# Nanobody mutations at the Lef-1 interface

The target is Lef-1 from Alphabaculovirus.

Target sequence: MLKRDRFVYTPSQVNLMWNNVTYRDCRRYAFYDGFRWQHPDVYFDTCEEFFDYLKKNQISDVHVKPLDDNGGREWVIDVDFDCDDEDLELKIRVSAECFKNFFKDNISRIVHSGNRGIHVWLRIDKFPMHASKQVRERYYKIFVPPLDLDCAPPEGSFAAAFVNTVNNLKSICGHKPLLHWWPRVDKHVFCNINSQIRVPYSFNFKGNKFSAPL

Starting nanobody, numbered sequentially like the target: EVQLVESGGGVVQPGRSLRLSCAASGFTISKYLMHWVRQAPGKGLEWIGNINEDGQKNYNPSLKSLVTISRDDSTNTLYLQMNSLRAEDTAIYYCARPEDPDHYDEDDDGGDSWGKGTLVTVSS

Structure prediction before any mutation:
């Protein structure tokens, strides 16, 4: 039980979260009440039911769980930066631009995490939710920085898109080494189809901010 | 195996100060959000405050002026400093590591980790 200021979403905020979840009435959710994460074994049929639950239980943070029966989960790129990371806001901007340049119209949405990072949700018609961990691990290799970023990366590679992005933002990136800007993608979140993911527009207790579009 | 062991409790006079310790093993305390919680006799759980991996602290507003949370990463230990103790501060004090929602797996890893608590009795 918390003795802090009561946390309350507006109906408009809840509607944004609810409508952002694919198969929303067939997903389970995890909820942070300011003290612990709750994992109720329930489904919600309507946004009103979802809102009532969040309000009654003083929920601040919302994660969505994978589909039941090995239905899988969206492909999500998670980049999180340390609290003392130099150039944090610029790194977020560079990372977001890099993912936009590489993935283009394959991105469903890209959001600030509400703390110190970004989440990139890929389209499920291009990146199937049921894709195995092994498939995702093979894909993850594109996010491992090559040993020599200063040598022209192969055309069409993620590294090439990254180098082009930094070069196009040279006026704000300055003279820092290329690797300084490299987005460190969380392998566990990217590859583990059983992990839950923060719903866009959810409050993030750690950062005291709402997840929001970039 | 994750373990949390609280210590430093005992009988203390009103108006005095007390520092509680929570020794953590099986994980690195600075990588997690950590809570202090207490339970007075016959009452429910009351959240005292937390410290996150960034060192940012949040406190129960009703206790904010009376408590300070800190940690020592070299000894993997969480601390609760309590000042101007009163009889109503008599409780069992627990430290807790909440689950990591990004790595939650219903089949294998779950739930919060709690210590067994340390009893503080404020008595004249």
């Amino acid at each position: 039980m918390l003795k802090r200021d009561r946390f309350v979403y507006t109906p408009s905020q809840v509607n944004l979260m609810w409508n952002n979840v694919t198969y929303r009435d067939c997903r389970r959710y995890a909820f942070y009440d300011g003290f612990r994460w709750q994992h109720p074994d329930v489904y919600f049929d309507t946004c009103e039911e979802f809102f009532d639950y969040l309000k009654k239980n003083q929920i601040s943070d919302v994660h969505v769980k994978p589909l039941d029966d090995n239905g899988g989960r969206e492909w999500v790129i998670d980049v999180d930066f340390d609290c003392d990371d130099e150039d944090l806001e610029l790194k977020i901007r560079v990372s977001a631009e890099c993912f936009k340049n590489f993935f283009k119209d394959n991105i469903s949405r890209i959001v600030h995490s509400g703390n110190r990072g970004i989440h990139v949700w890929l389209r499920i018609d291009k990146f199937p939710m049921h894709a195995s961990k092994q498939v995702r691990e093979r894909y993850y290799k594109i996010f491992v920085p090559p040993l020599d970023l200063d040598c022209a990366p192969p055309e069409g590679s993620f590294a090439a898109a990254f180098v082009n992005t930094v070069n196009n933002l040279k006026s704000i990136c300055g003279h820092k080494p290329l690797l300084h800007w490299w987005p460190r993608v969380d392998k566990h979140v990217f590859c583990n189809i059983n992990s839950q993911i923060r719903v866009p527009y959810s409050f993030n207790f750690k950062g005291n901010k709402f997840s929001a579009p970039l | 195996e994750v373990q949390l062991v609280e210590s430093g409790g005992g009988v203390v006079q009103p108006g005095r100060s007390l520092r509680l310790s929570c020794a953590a093993s099986g994980f690195t305390i600075s990588k997690y959000l950590m809570h202090w919680v207490r339970q007075a006799p016959g009452k429910g759980l009351e959240w005292i405050g937390n410290i996150n991996e960034d060192g940012q602290k949040n406190y129960n507003p009703s206790l904010k002026s009376l408590v300070t949370i800190s940690r020592d990463d070299s000894t993997n230990t969480l601390y609760l400093q309590m000042n101007s103790l009163r009889a109503e501060d008599t409780a069992i004090y627990y430290c807790a590591r909440p689950e990591d929602p990004d790595h939650y797996d219903e089949d294998d890893d779950g739930g919060d980790s709690w210590g067994k608590g340390t009893l503080v009795t404020v008595s004249s």

All structures and binding outcomes here come from computational prediction, and none has been measured in an assay.

## 1. Pro101→Tyr

Q: What does Pro101→Tyr do in the nanobody's CDR3 loop?

A: It is expected to reduce affinity. Neither this candidate nor the starting design can be placed reliably on the target, so contacts offer no explanation. The starting design remains the parent, the best design so far.

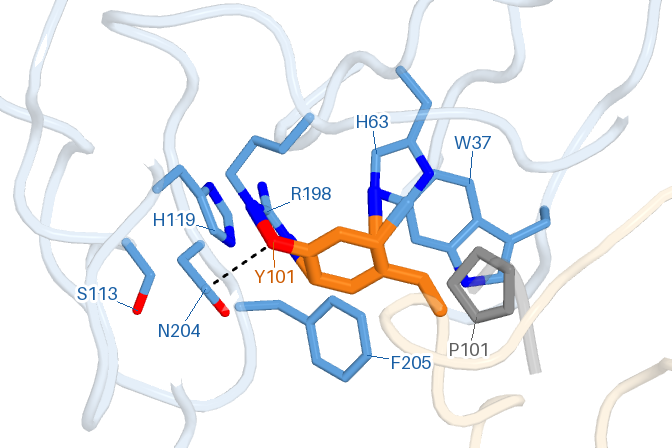
Pro101→Tyr, with the old side chain gray, the new one orange, and target residues including Trp37, His63 and Arg198 blue. Only one of the repeated predictions is pictured each time, with dashes for its possible hydrogen bonds; the description keeps to bonds found in a majority of the models.

## 2. Asn50→Trp

Q: How does Asn50→Trp fare in CDR2?

A: Predicted binding is greatly improved, and this candidate becomes the parent. The nanobody now has a defined position, although Trp50 makes no consistent target contact. Its large ring may help shape the nanobody's binding face, but the contacts do not establish why it helps.

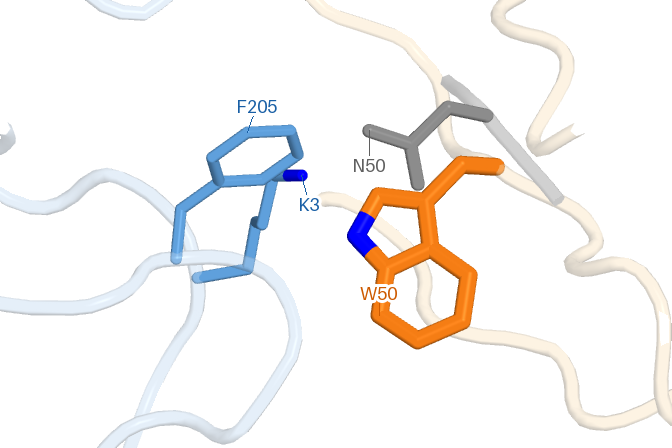
Asn50→Trp with target Lys3 and Phe205.

## 3. Tyr104→Lys

Q: What follows from Tyr104→Lys in CDR3?

A: Predicted binding is essentially unchanged, so the parent stays. Tyr104 rests against target His39 and Gln196, whereas lysine only grazes target His188. The nanobody also shifts: its Pro101 trades a hydrogen bond to target Gln196 for packing, His103 stops packing against target His188, and Asp102 moves away from the like charge of target Asp78. These gains and losses may cancel.

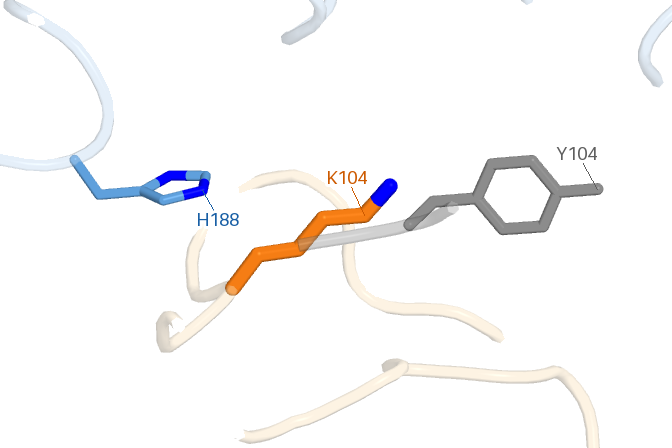
Tyr104→Lys with target His188, the old binder superimposed on the new pose.

## 4. Leu33→Tyr, Asn58→Ser, Glu99→Ser, Tyr104→Ile

Q: What if Leu33→Tyr in CDR1 and Asn58→Ser in CDR2 join Glu99→Ser and Tyr104→Ile in CDR3?

A: The set is expected to reduce affinity sharply and is dropped. In the parent, Leu33 lies against target Phe205 and Lys206, Glu99 hydrogen-bonds with target Trp37 and His39, and Tyr104 meets target His39 and Gln196. Asn58 has no lasting contact. The candidate has no reliable placement, and no single mutation can be blamed.

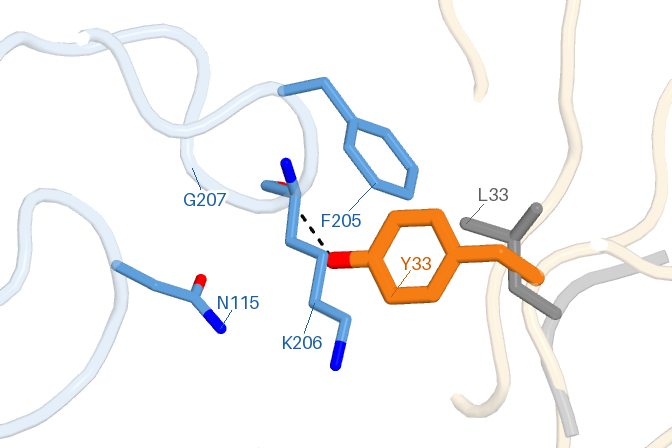
Leu33→Tyr with target Asn115, Phe205, Lys206 and Gly207.

## 5. Asp102→Ser

Q: What is the effect of Asp102→Ser in CDR3?

A: Predicted binding improves greatly, and Ser102 joins Trp50 in the parent. Asp102 sits close to target Asp78, another negative charge. With neutral serine there, the backbone hydrogen-bonds to target Ser195, and both Pro101 and Ser102 pair with the backbone of target Gln196. The nanobody's His103 also gains packing against target Asp186, though some packing against target His39 is lost. Removing the repulsion plausibly lets the loop settle against the target's main chain.

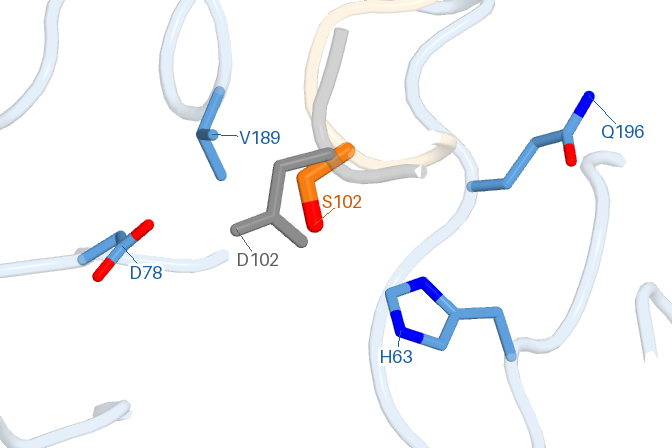
Asp102→Ser with target His63, Asp78, Val189 and Gln196.

## 6. Leu33→Ala, Trp50→Asn, Tyr104→Lys, Glu106→Asp

Q: How do Leu33→Ala, Trp50→Asn, Tyr104→Lys and Glu106→Asp, spread over all three loops, perform together?

A: Predicted binding is much reduced, and the parent stands. Its Leu33 and Trp50 both lean on target Phe205 and Lys206, while Tyr104 and Glu106 hydrogen-bond to target His188 and Asn194, respectively. The candidate's position is uncertain. Losing Trp50 is a reasonable suspect given candidate 2, but it is not isolated here.

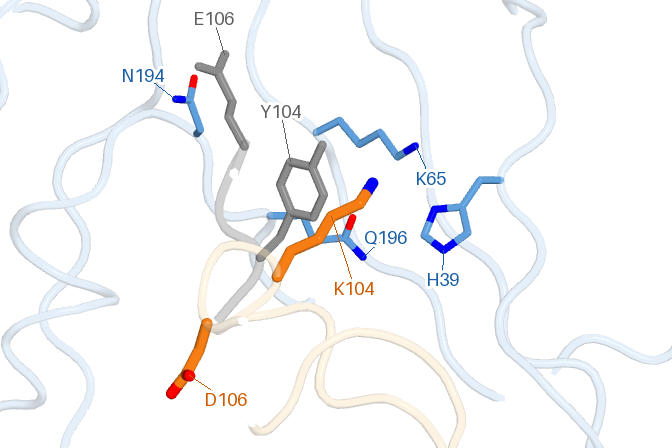
Tyr104→Lys and Glu106→Asp with target His39, Lys65, Asn194 and Gln196.

## 7. Leu33→Tyr, Gln56→Pro, Ser102→Asn, Glu106→Met

Q: What about combining Leu33→Tyr, Gln56→Pro, Ser102→Asn and Glu106→Met?

A: A large loss of affinity is predicted, so none is kept. The mutations affect the parent's Leu33 against target Phe205 and Lys206, CDR2's Gln56 against target Cys83, and the hydrogen bonds of Ser102 and Glu106 along target Asn194 to Gln196. With no dependable model of the complex, their effects cannot be separated.

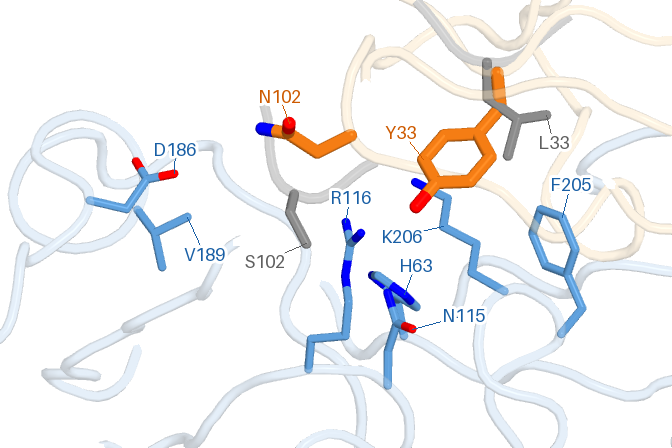
Ser102→Asn and Leu33→Tyr, overlaid on the parent's pose, with target residues including His63, Val189, Phe205 and Lys206.

## 8. Pro101→Arg

Q: How does CDR3 respond to Pro101→Arg?

A: The mutation is expected to reduce affinity severely, and proline stays. Pro101 nestles against target Trp37, His63 and Gln196 and shares a backbone hydrogen bond with Gln196. With arginine, no clear binding arrangement emerges. Proline is compact and restricts the backbone, so a long, flexible, charged replacement probably disturbs both the fit and the loop's shape.

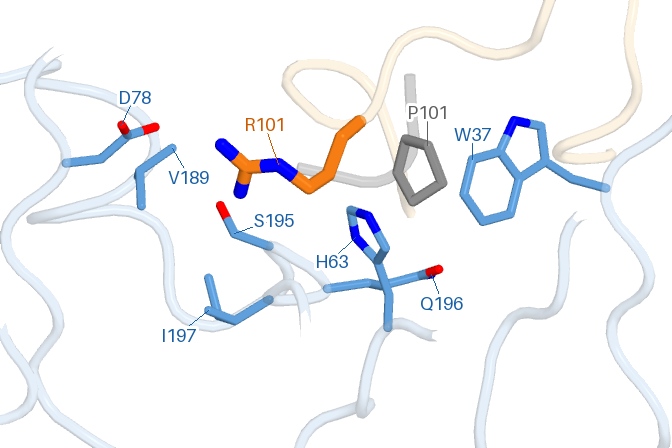
Pro101→Arg, overlaid on the parent's pose, with target residues including Trp37, His63, Asp78 and Gln196.

## 9. His35→Phe, Asn52→Gly, Tyr59→Lys, Tyr104→Arg

Q: What comes of His35→Phe in CDR1, Asn52→Gly and Tyr59→Lys in CDR2, and Tyr104→Arg in CDR3?

A: Together they are expected to enhance affinity, and all four enter the parent. The nanobody's Phe35 packs against target Phe205, where histidine only brushes target Tyr32. Gly52 gives up a faint contact with target Arg116, and position 59 has no regular partner either way.

Arg104 exchanges tyrosine's backbone hydrogen bond to target His188 and packing against Asn194 for light contacts in the same area. Framework Trp47 also stops packing against the target's Phe35. These mixed changes do not reveal which mutation helps.

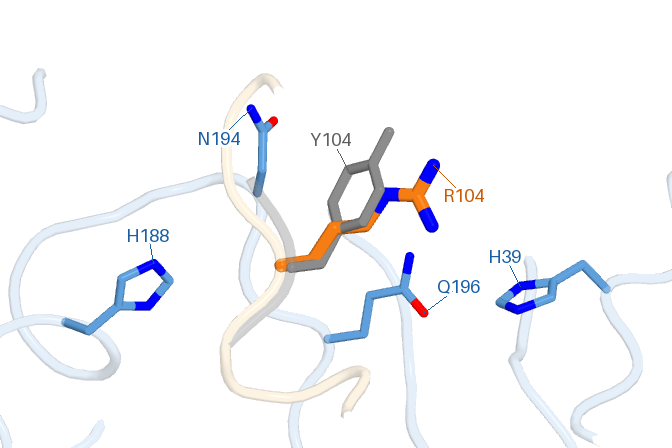
Tyr104→Arg with target His39, His188, Asn194 and Gln196.

## 10. His103→Leu

Q: What does His103→Leu do in CDR3?

A: Predicted binding falls steeply, so histidine is retained. His103 hydrogen-bonds to target Asp186, packs against Asp186, His188 and Val189, and makes a backbone hydrogen bond to His188. Leucine, whose side chain cannot hydrogen-bond, merely skims His188. The backbone bonds from Pro101 and Ser102 to the target also vanish, suggesting that His103 holds its neighbours in place.

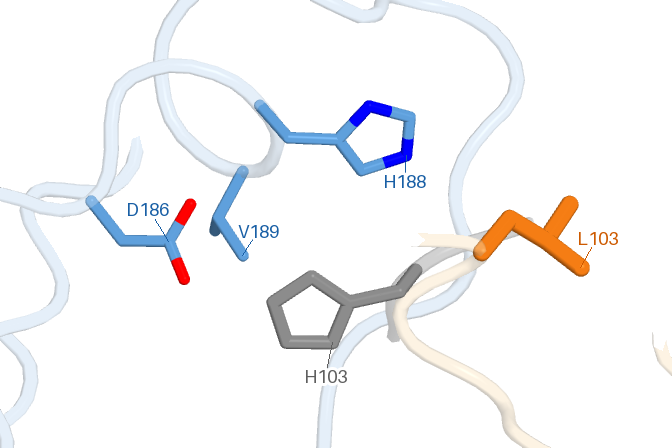
His103→Leu with target Asp186, His188 and Val189.

## 11. Ser102→Asp

Q: What happens when Ser102→Asp restores the starting residue in this parent?

A: Predicted binding is greatly reduced, and Ser102 stays. Aspartate loses the backbone hydrogen bonds to target Ser195 and Gln196, leaving only glancing contacts. The nanobody's Glu99 and Pro101 lose backbone bonds too, and its Arg104 approaches the like charge of target Lys65. As candidate 5 suggests, this site seems to suit a small, uncharged residue.

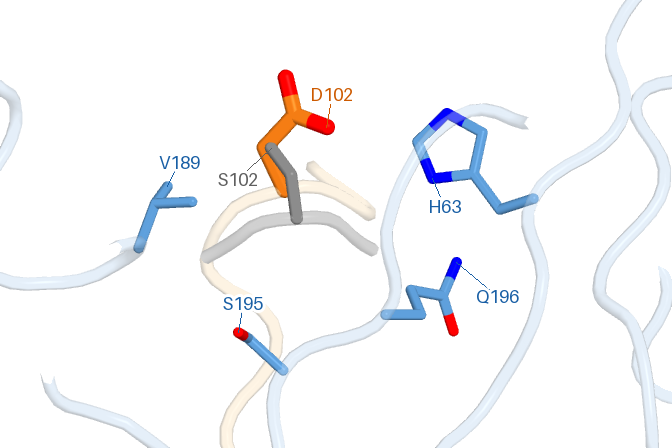
Ser102→Asp with target His63, Val189, Ser195 and Gln196.

## 12. Asp105→Gly

Q: How does Asp105→Gly fare, further along CDR3?

A: Expected affinity is about the same, and the parent is kept. Both residues make only marginal contact around target His188 and Asn194, which may explain the tolerance. A new salt bridge between the nanobody's Glu106 and target Lys133 brings no clear net benefit.

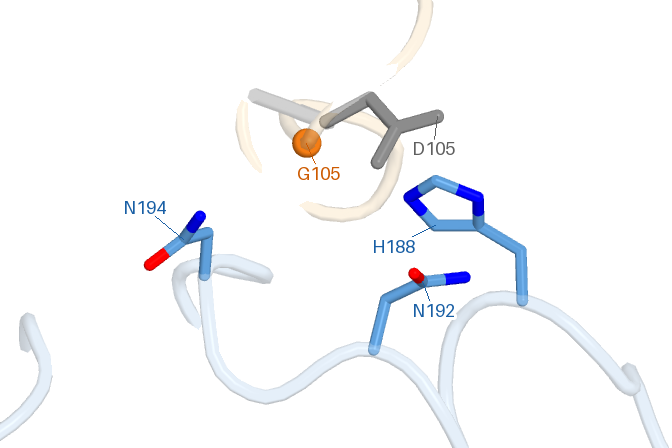
Asp105→Gly with target His188, Asn192 and Asn194.

## 13. Phe35→His

Q: What is the result of reverting CDR1 with Phe35→His?

A: Predicted binding hardly changes, and the parent keeps Phe35. Packing against target Phe205 gives way to slight contacts with target Tyr32, Gly34 and Phe205. That packing appears dispensable, so the gain in candidate 9 probably owes more to one or more of its other mutations.

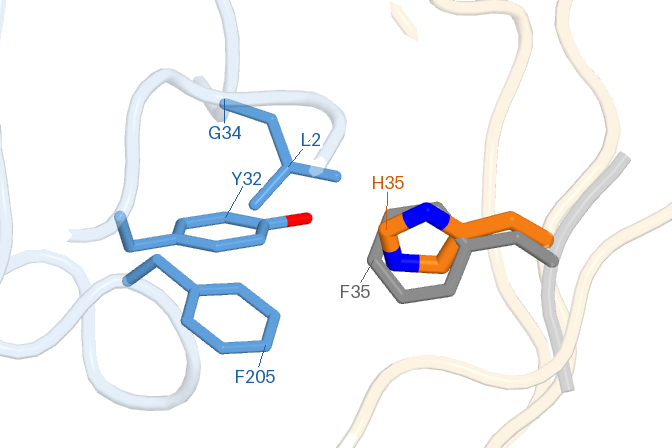
Phe35→His with target Leu2, Tyr32, Gly34 and Phe205.

## 14. Trp50→Tyr, Pro101→Tyr, Ser102→Tyr, Asp105→His

Q: What do Trp50→Tyr, Pro101→Tyr, Ser102→Tyr and Asp105→His do as a group?

A: They are expected to reduce affinity greatly and are set aside. In the parent, Trp50 rests on target Lys206, Pro101 and Ser102 pair with the backbone of target Gln196, and Asp105 is peripheral. The candidate cannot be positioned with confidence. Adjacent tyrosines might crowd the close-fitting part of CDR3, though no mutation is isolated here.

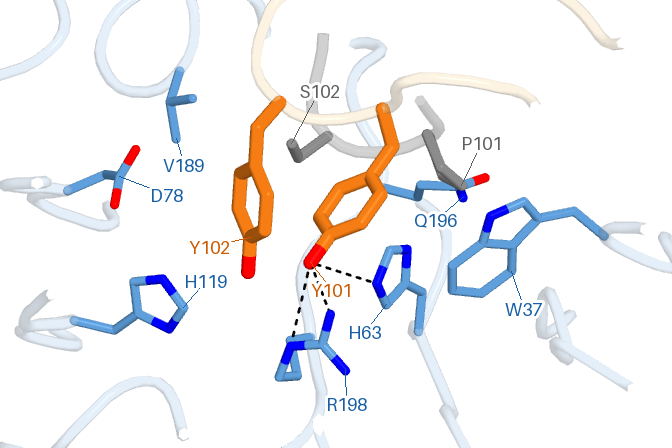
Pro101→Tyr and Ser102→Tyr with target residues including Trp37, His63, Asp78 and Gln196.

## 15. Asp112→Phe

Q: What about Asp112→Phe near the end of CDR3?

A: Predicted binding is far weaker, so aspartate remains. Asp112 lies against target Arg36 and hydrogen-bonds to the backbone of target Trp37. Phenylalanine's side chain can neither form that bond nor complement the nearby positive charge, which may be why the candidate finds no convincing placement.

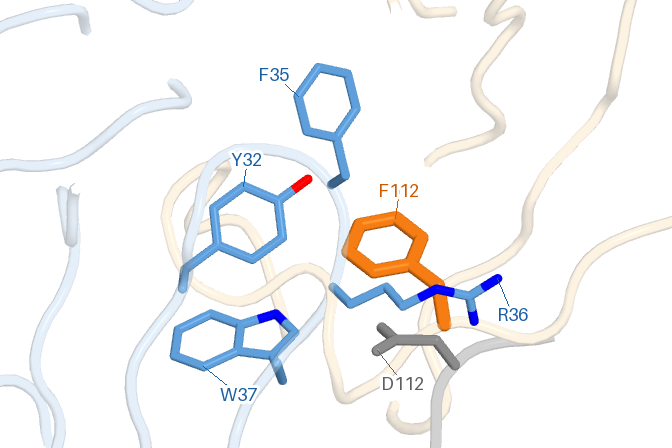
Asp112→Phe, overlaid on the parent's pose, with target Tyr32, Phe35, Arg36 and Trp37.

## 16. Gln56→Arg, Glu99→Lys, Arg104→Tyr, Glu106→Asp

Q: How does Gln56→Arg in CDR2 combine with Glu99→Lys, Arg104→Tyr and Glu106→Asp in CDR3?

A: Predicted binding is reduced, and the parent is unchanged. Hydrogen bonds do appear: Arg56 to target Asn115 and Lys206, Tyr104 to target His39 and His188, and Asp106 to target Asn194. However, Arg56 sits near positively charged target Arg116, and Lys99 loses glutamate's bonds to target Trp37 and His39. The nanobody's His103 and Asp112 also lose some packing. The combined costs seem to outweigh the new bonds.

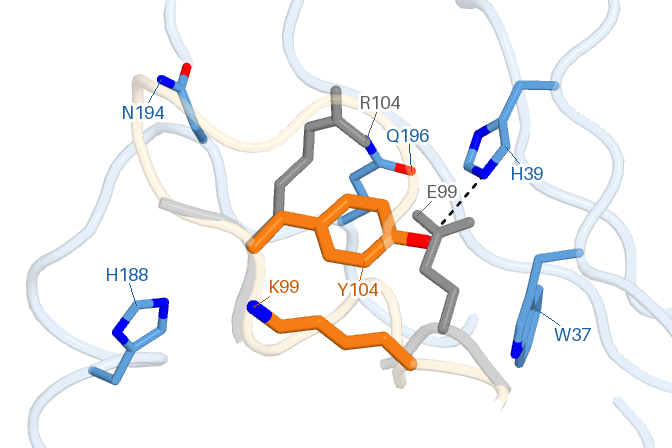
Arg104→Tyr and Glu99→Lys with target Trp37, His39, His188, Asn194 and Gln196.

## 17. Trp50→Ile

Q: What follows from Trp50→Ile in CDR2?

A: It is expected to reduce affinity, and tryptophan stays. Isoleucine loses the packing against target Lys206 and only just reaches target Arg4, while framework Trp47 swaps target Met1 for Arg4. Hydrophobicity alone seems insufficient here, and the broad ring may also support neighbouring residues.

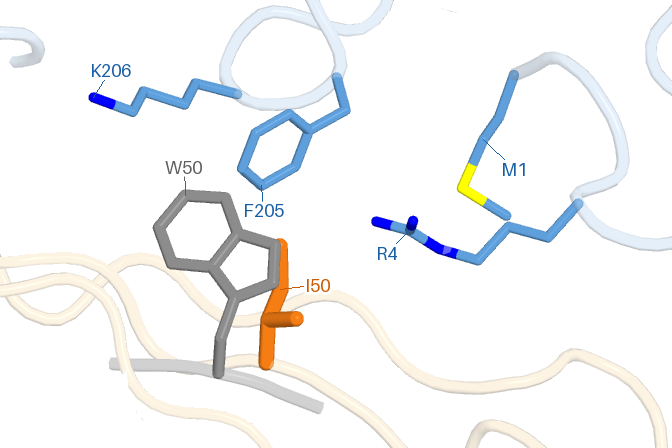
Trp50→Ile with target Met1, Arg4, Phe205 and Lys206.

## The resulting design

Candidate 9 is the best overall, with predicted binding greatly improved over the start. It carries His35→Phe, Asn50→Trp, Asn52→Gly, Tyr59→Lys, Asp102→Ser and Tyr104→Arg.

Final sequence: EVQLVESGGGVVQPGRSLRLSCAASGFTISKYLMFWVRQAPGKGLEWIGWIGEDGQKNKNPSLKSLVTISRDDSTNTLYLQMNSLRAEDTAIYYCARPEDPSHRDEDDDGGDSWGKGTLVTVSS

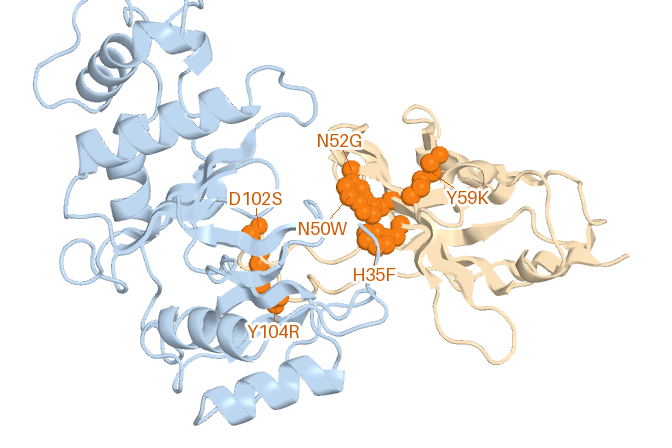
The whole final complex, with the target pale blue, the nanobody pale orange, and side chains that differ from the start as orange spheres.

## What Lef-1 wants from a binder

The predictions favor a CDR3 that pairs closely with the target's backbone at Gln196. Compact Pro101 fits against target Trp37 and His63, small, neutral Ser102 lies along target Ser195 and Gln196, and His103 hydrogen-bonds to target Asp186 and His188. On either side, acidic Glu99 and Asp112 engage the target's Arg36, Trp37 and His39 patch, although Glu99 is varied only alongside other mutations.

Outside CDR3, they favor a large aromatic tryptophan at position 50, against target Lys206. The modelled interface also places Leu33 against target Phe205, Asp54 in a salt bridge with target Arg116, and framework Val37, Leu45 and Trp114 around target Phe35, though none of these is tested alone. Nanobody positions 35, 104 and 105 tolerate the single mutations tried.

The predictions argue against bulky residues at 101, a negative charge at 102, hydrophobic replacements for the hydrogen-bonding side chains at 103 and 112, and smaller residues at 50. Extra hydrogen bonds elsewhere are not expected to be enough when these central contacts suffer.